The target is competence protein ComEA from Oceanospirillales.

Target sequence: MSSLKSLGAAILLSTLAVSAHAGESNRLNINQASATEIDKTLVFVSEDTARSIVEYRDQHGKFNSIHELAKVKGVSKRLARYNRSRISFE

Starting antibody Fv, with heavy (HC) and light (LC) chains each numbered sequentially: VH: EVQLVESGGGLVQPGGSLRLSCAASGFTFSKYDMNWVRQAPGKGLEWVSWIKRNSSQIYYADSVKGRFTISRDNAKNSLSLQMNSLRDEDTAVYYCARTYVDGDKVALDVWGQGTTVTVSS VL: DIQMTQSPSSVSASVGDRVTITCRASQGSDLILAWYQQKPGKAPKFLIYADGTLHSGVPSRFSGSGSGTDFTLTISSLQPEDFATYYCLQFFGLRGTFGGGTKVEIK

This is the structural model for those sequences.
């Protein structure tokens, strides 16, 4: 019984990964996410920029808006807005 | 020195399958998102698929979704396109192309020479 | 998919003429767009970003502008080597869409 449930969940995750990029159901909390999770979720954001987001948050506190996120080196206002459907601030 | 080389094209019947490969050299492949783009004879360019550098996100054009699977092997510097249930409208030259990102400027800055897929009875 | 309307579909012009090519998206904002040149029998090559930033080695007679849904590529003084087909490519939600292309023919 339990192995079938585990297999079903893995299959569902695979289909979600292949489906369209309308990932509102999978929004990443930018204030809790690790650099690895940010790198996986945000698009057109480098690995170095993902680390910079976490470092900025650690130094300056939680992000409350797209405008605050855009203050991070490597994150322009356009790039932050482009990714807004992939993130939440809580 | 930066180079992309496609292979695996050929003649195939409708309903058949082919696997395309793209070998990358002269750059750190694992740092770049990658694309497949195709061009039917006498037609314009059509974006086919995109894969993130760590394979965590993948997108397809509606015309190929469910039939084509993009994948990459960063250890082998290779990009692949598995094409199943081929149709005559899939006949095209297939290019692999590298995504270049500089801030909010994004382009396909390096292209291969293409490999030809012909789907014909 | 978002629709990209590229116009004109073709243009015949003389050496020295100004040529303007447009791409219009059916919807969206903050589109990420770039322009490509393709000569017969060759792979496309990247020319210029929407903001006018040229790729290395691209002549300064090429310029780009636009924002929102409307984008323009301009060749200020057409040269014989500019005979080619031009495409825009945009990403919206990471799905790419090419414009239909503009074939530039030298009179």
């Amino acid at each position: 019984m339990s192995s079938l449930k585990s297999l079903g969940a893995a299959i569902l995750l695979s289909t979600l990964a292949v489906s369209a990029h309308a990932g509102e159901s999978n929004r990443l909390n930018i204030n809790q996410a690790s650099a690895t999770e940010i790198d996986k979720t945000l698009v057109f954001v480098s690995e170095d920029t993902a680390r910079s987001i976490v470092e900025y948050r650690d130094q300056h506190g939680k992000f409350n808006s797209i405008h605050e996120l855009a203050k991070v080196k490597g994150v322009s206002k356009r790039l932050a807005r482009y990714n807004r459907s992939r993130i939440s601030f809580e | 020195e930066v180079q992309l080389v496609e292979s695996g094209g050929g003649l195939v019947q409708p309903g058949g399958s082919l696997r395309l490969s793209c070998a990358a050299s002269g750059f750190t492949f694992s740092k770049y998102d990658m694309n497949w783009v195709r061009q039917a004879p006498g037609k314009g360019l059509e974006w086919v698929s995109w894969i993130k550098r760590n394979s965590s996100q993948i997108y397809y054009a509606d015309s190929v979704k469910g039939r084509f699977t993009i994948s990459r092997d960063n250890a082998k510097n290779s990009l692949s396109l598995q094409m199943n249930s081929l149709r005559d409208e899939d006949t095209a030259v297939y290019y692999c192309a590298r995504t270049y990102v500089d801030g909010d400027k994004v382009a396909l800055d390096v292209w291969g020479q293409g490999t030809t897929v012909t789907v014909s009875s | 998919d978002i629709q990209m309307t590229q116009s004109p579909s073709s243009v015949s012009a003389s050496v020295g003429d100004r040529v303007t090519i447009t791409c219009r998206a059916s919807q969206g904002s903050d589109l990420i767009l770039a322009w490509y040149q393709q000569k017969p029998g060759k792979a496309p090559k990247f020319l210029i970003y929407a903001d006018g930033t040229l790729h290395s080695g691209v002549p300064s007679r090429f310029s780009g502008s636009g924002s929102g849904t409307d984008f323009t590529l301009t060749i200020s003084s057409l040269q014989p080597e500019d005979f080619a087909t031009y495409y825009c490519l945009q990403f919206f939600g990471l799905r790419g869409t090419f414009g239909g292309g503009t074939k530039v023919e030298i009179k």

All structures and binding changes described here are computed predictions, not measurements.

The first mutant combines HC G103L and LC F92P. HC G103 only grazes target L79, as LC F92 does target Y82. The predicted effect on binding, judged against the starting sequence, is an improvement. HC L103 now rests against target G74, V75 and S76, and HC D104 gains a hydrogen bond to that serine, while LC P92 stays peripheral. Leucine probably fills space that glycine leaves empty, though either change could contribute. Both enter the parent sequence, on which the next mutant is built.

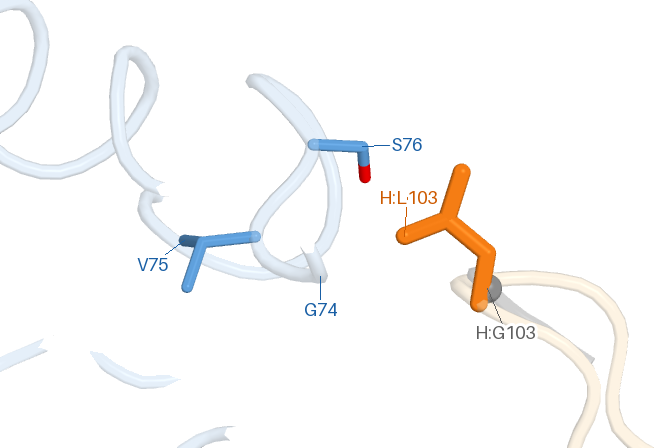
HC G103L beside target G74, V75 and S76, with the old side chain gray, the new one orange and target residues blue. Only one of the repeated predictions is pictured each time, with dashes for its possible hydrogen bonds; only those that persist from model to model count as bonds in the text.

Next come LC I32A and LC F91V. Both original residues lie against target F44; LC I32 also touches target Y82, to which the LC F91 backbone hydrogen-bonds. This mutant is predicted to be affinity-enhancing. LC A32 makes no steady contact and LC V91 keeps only target F44, but HC W50 and LC L31 now reach that ring too, and LC D30 meets target Y82. Smaller side chains may let their neighbors close around the two aromatics. Both changes are kept.

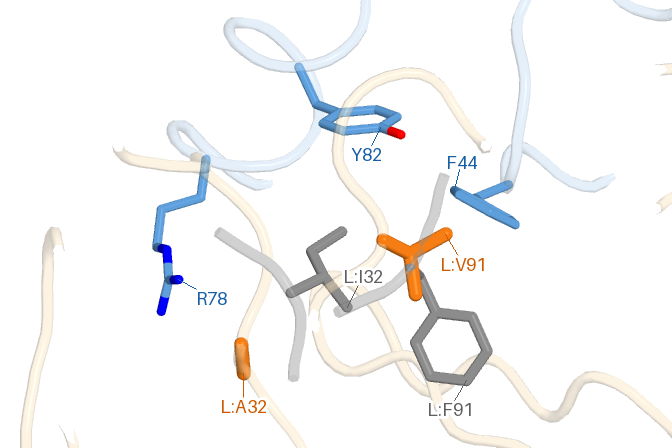
LC I32A and LC F91V with target F44, R78 and Y82.

HC R53F with LC D30E alters two charged contacts. HC R53 forms a salt bridge with target D39, hydrogen-bonds to the target V45 backbone and touches target S46, while LC D30 pairs with target R81. Relative to the parent sequence, the changes seem to strongly disfavor complex formation in the model. No reliable binding arrangement emerges. Glutamate retains the negative charge, so losing the arginine is the likelier cause.

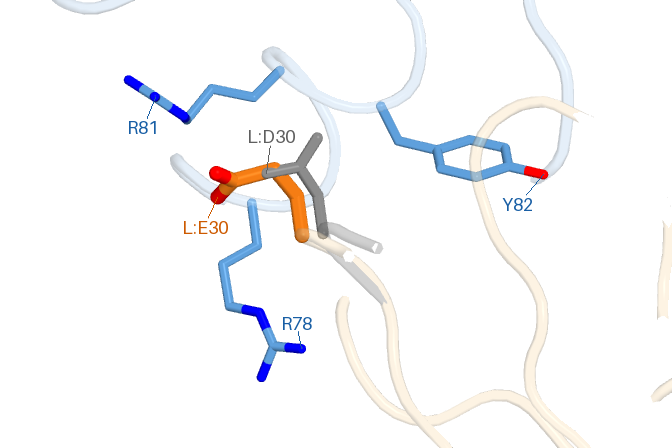
LC D30E, laid onto the parent pose, with target R78, R81 and Y82.

HC K52V and LC D30W replace a lysine that hydrogen-bonds to the backbone of target D39, K40 and L42, and the aspartate beside target R81 and Y82. In silico, the pair should lower affinity sharply. The antibody cannot be placed with confidence. Neither replacement can reproduce the original charged interactions, so either may be responsible.

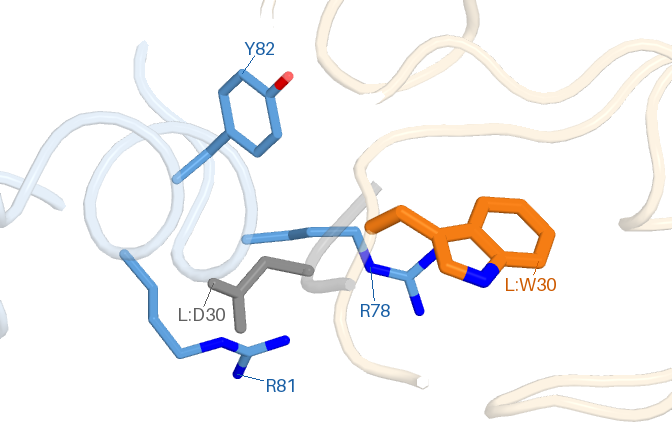
LC D30W with target R78, R81 and Y82.

LC L31F enlarges a leucine that sits against target F44 and Y82. Following this change, the target is expected to be bound less well than by the parent sequence. The phenylalanine adds target R78 and L79, but HC L103 and HC D104 lose their packing against target S76, and LC D30 loses target Y82. The ring apparently gains contacts at its neighbors' expense.

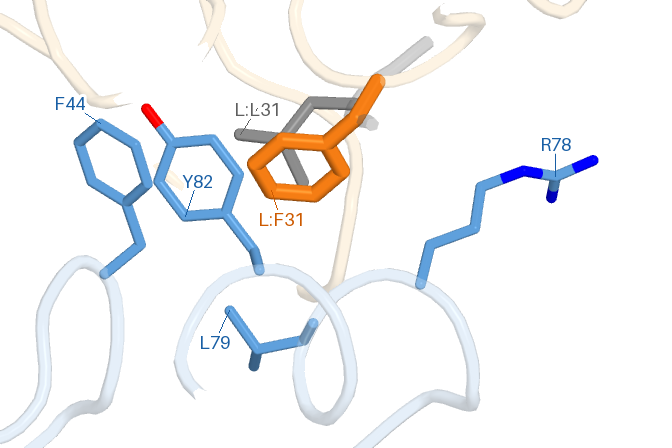
LC L31F among target F44, R78, L79 and Y82.

HC S56L is paired with LC L94F. The serine touches target K40 and hydrogen-bonds to its backbone; the leucine touches target V43 and bonds through its own backbone to target Y82. In predicted binding, the advantage goes to the parent sequence by a wide margin. HC L56 still touches target K40 but loses the hydrogen bond, and LC F94 has no stable contact. Both the lost hydroxyl and an ill-fitting ring could matter.

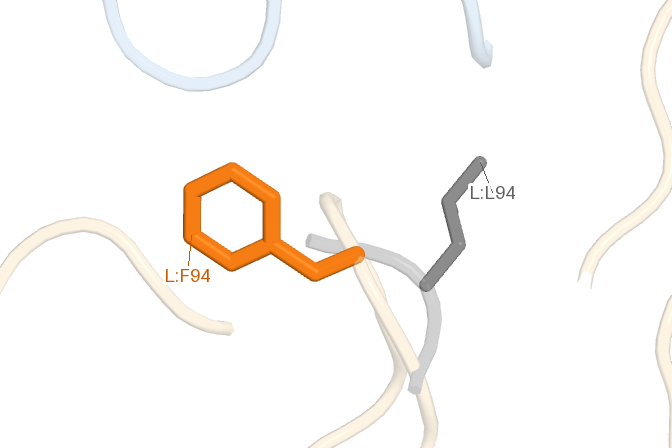
LC L94F, with the parent antibody laid onto the mutant's pose.

LC L31K and LC P92D introduce charges where the leucine meets target F44 and Y82 and the proline skims the latter. The computed effect on binding, judged against the parent sequence, is a large reduction. There is no dependable complex to inspect, but burying charges beside these aromatic rings is plausibly costly.

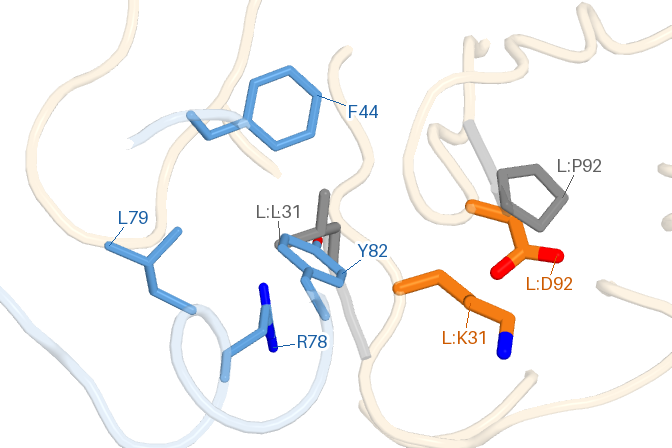
LC L31K and LC P92D with target F44, R78, L79 and Y82.

HC W50L and HC K52Y replace the tryptophan covering target V43 and F44 and the lysine that holds the target backbone. The prediction classes this mutant as strongly affinity-lowering. HC L50 falls out of contact, and HC Y52 leans on target V43 without any of the lysine's hydrogen bonds. That new contact probably cannot repay the combined losses.

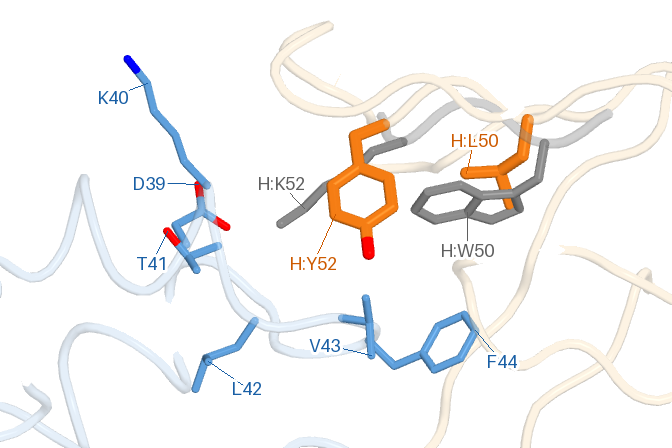
HC W50L and HC K52Y along target D39 through F44.

HC R53T and LC L31K revisit the partner of target D39 and the leucine against target F44 and Y82. Relative to the parent sequence, they appear to disfavor the modelled complex greatly, and no convincing placement is found. The earlier mutant lacking HC R53 behaves this way too, but so does the earlier one carrying LC L31K, which leaves the cause unresolved.

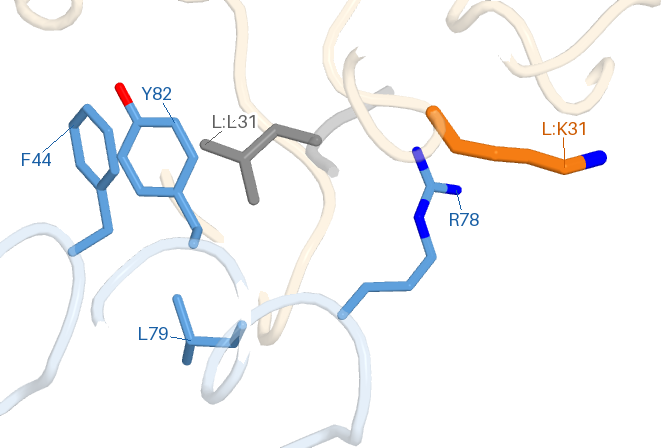
LC L31K, laid onto the parent pose, with target F44, R78, L79 and Y82.

LC D30W and LC L94Y put aromatics in place of the aspartate paired with target R81 and the leucine on target V43. In silico, they should lower affinity substantially. LC W30 lies against target R81 and Y82 without a salt bridge, and LC Y94 only brushes target Y82. Both rings tried at LC 94 lose the leucine's contacts, suggesting a poor fit, although neither is tested alone.

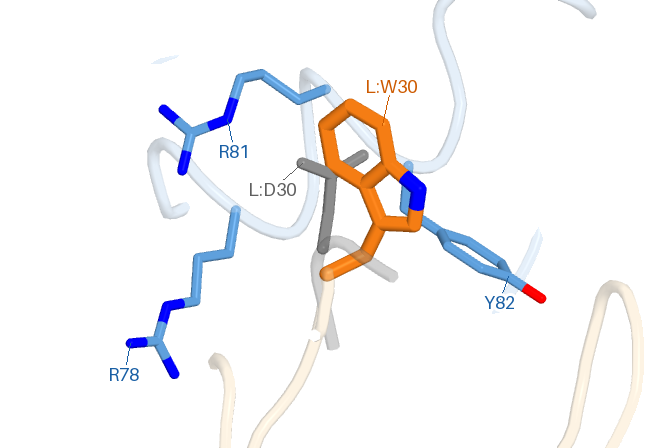
LC D30W near target R78, R81 and Y82.

LC L33P changes a CDR-L1 residue that has no lasting contact with the target. With it, the target is expected to be bound better than by the parent sequence. The proline makes no steady contact either. Elsewhere, HC D104 regains a hydrogen bond to target S76 and LC V91 reaches target Y82, while HC W50 leaves target F44. Direct contacts do not explain the gain; proline may restrain the loop in a useful shape. The change joins the parent sequence.

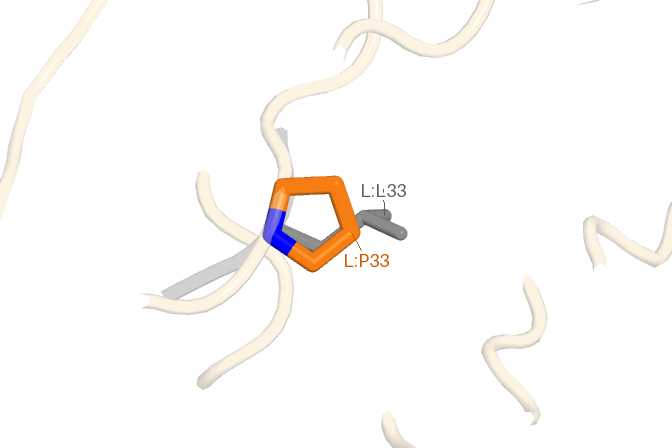
LC L33P, with no target residue close enough to be drawn.

HC L103T and LC V91I alter the leucine spanning target G74, V75 and S76 and the valine against target F44 and Y82. The computed binding comparison favors the parent sequence. HC T103 retains only target S76, LC I91 trades its packing for a backbone hydrogen bond to target Y82, and HC D104 loses its hydrogen bond. Threonine may be too short, isoleucine too bulky, or both.

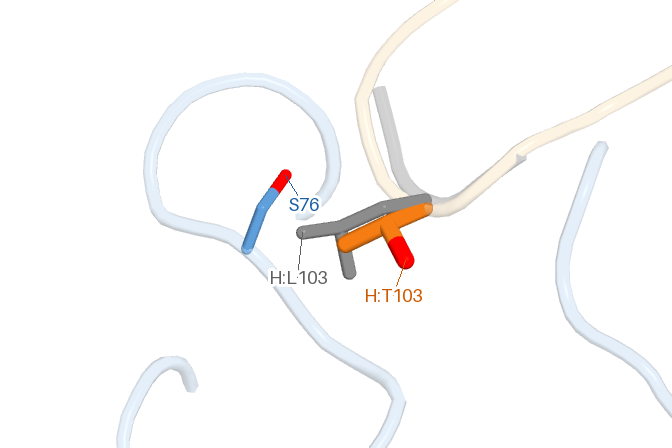
HC L103T beside target S76, with the parent antibody laid onto the mutant's pose.

LC D30N neutralizes an aspartate that now forms salt bridges with target R81 and R84. The predicted effect on binding, judged against the parent sequence, is a reduction. Asparagine keeps the packing and hydrogen-bonds to target R81, but both salt bridges vanish. New backbone hydrogen bonds from CDR-L3 to target Y82 apparently do not compensate. Since the shape hardly changes, the charge is probably what counts.

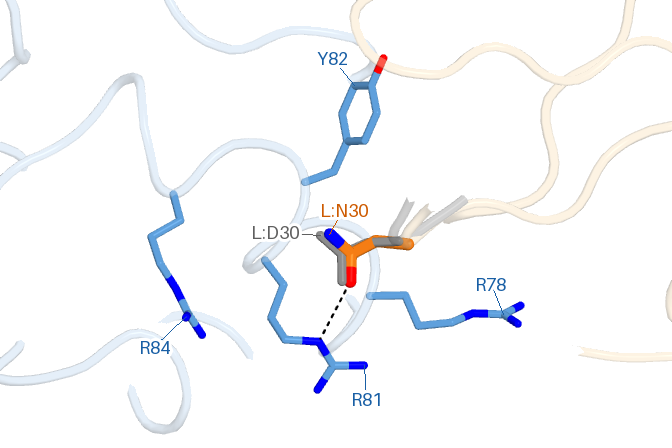
LC D30N with target R78, R81, Y82 and R84.

HC V106I and LC D30E each add a carbon, to the valine on target F44 and the aspartate bridging target R81 and R84. This mutant is predicted to be roughly affinity-preserving, and the parent sequence stays. HC I106 still meets target F44, and LC E30 keeps the salt bridge to target R81 only. Conserving the chemistry seems sufficient, which also points toward HC R53F as the main liability in its earlier pairing with LC D30E.

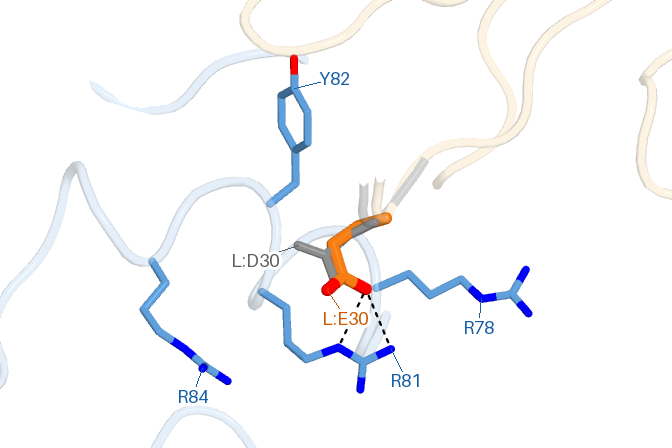
LC D30E with target R78, R81, Y82 and R84.

HC D104L and LC L31E remove one negative charge and add another. The aspartate hydrogen-bonds to target S76 and touches target R78, while the leucine lies among target F44, R78 and Y82. Relative to the parent sequence, the changes seem to weigh heavily against complex formation in the model. No trustworthy structure results. Glutamate, like lysine, may be unwelcome beside the aromatic rings, though losing the aspartate could also contribute.

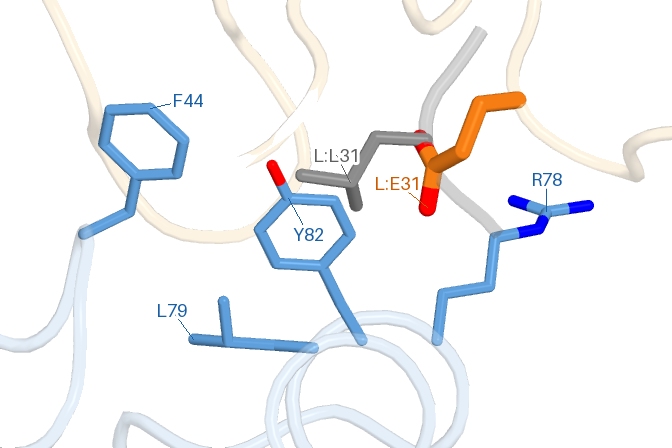
LC L31E, laid onto the parent pose, with target F44, R78, L79 and Y82.

HC L103I moves the branch point of the side chain lying across target G74, V75 and S76. In silico, it should lower affinity for the target. Isoleucine makes only glancing contacts, and LC V91 loses its packing against target Y82. Like threonine, isoleucine branches next to the backbone, which may keep it from settling onto this target loop.

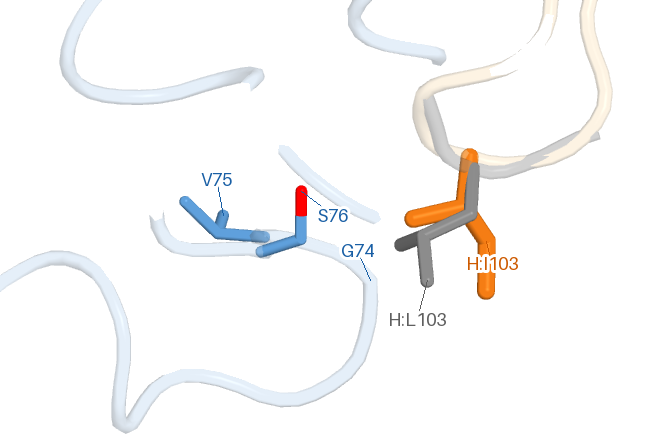
HC L103I with target G74, V75 and S76.

The best design carries HC G103L together with LC I32A, L33P, F91V and F92P. It is predicted to bind far better than the starting antibody, with moderate confidence in the modelled interface.

Final sequence: VH: EVQLVESGGGLVQPGGSLRLSCAASGFTFSKYDMNWVRQAPGKGLEWVSWIKRNSSQIYYADSVKGRFTISRDNAKNSLSLQMNSLRDEDTAVYYCARTYVDLDKVALDVWGQGTTVTVSS VL: DIQMTQSPSSVSASVGDRVTITCRASQGSDLAPAWYQQKPGKAPKFLIYADGTLHSGVPSRFSGSGSGTDFTLTISSLQPEDFATYYCLQVPGLRGTFGGGTKVEIK

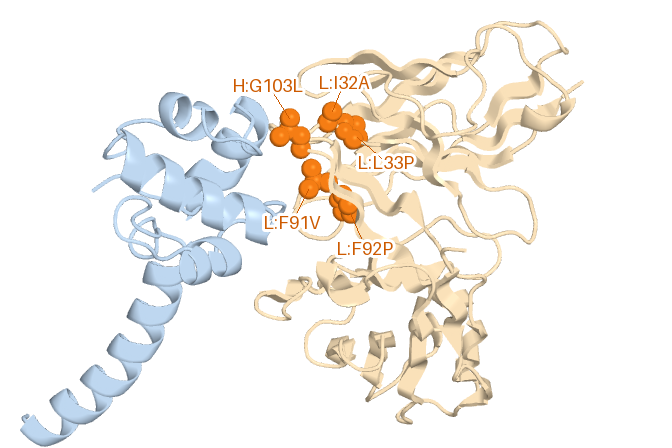
The final complex, with the target pale blue, the antibody pale orange and the changed side chains as orange spheres.

The predictions favor a binder that surrounds target V43, F44 and Y82 with nonpolar side chains: HC W50, V101 and V106, and LC L31, V91 and L94. Leucine suits HC 103, over the target G74 to S76 loop, with HC D104 hydrogen-bonding beside it. Charged contacts flank this core. HC K52 holds the target backbone, HC R53 pairs with target D39, and an acidic residue at LC 30 meets target R81. Small residues at LC 32 and 91, tested together, and proline at LC 33 are also favored. The single changes argue against phenylalanine at LC 31, isoleucine at HC 103 and a neutral LC 30. Less certainly, the paired changes argue against charges at LC 31, aromatic rings at LC 94 and replacing HC K52 or R53.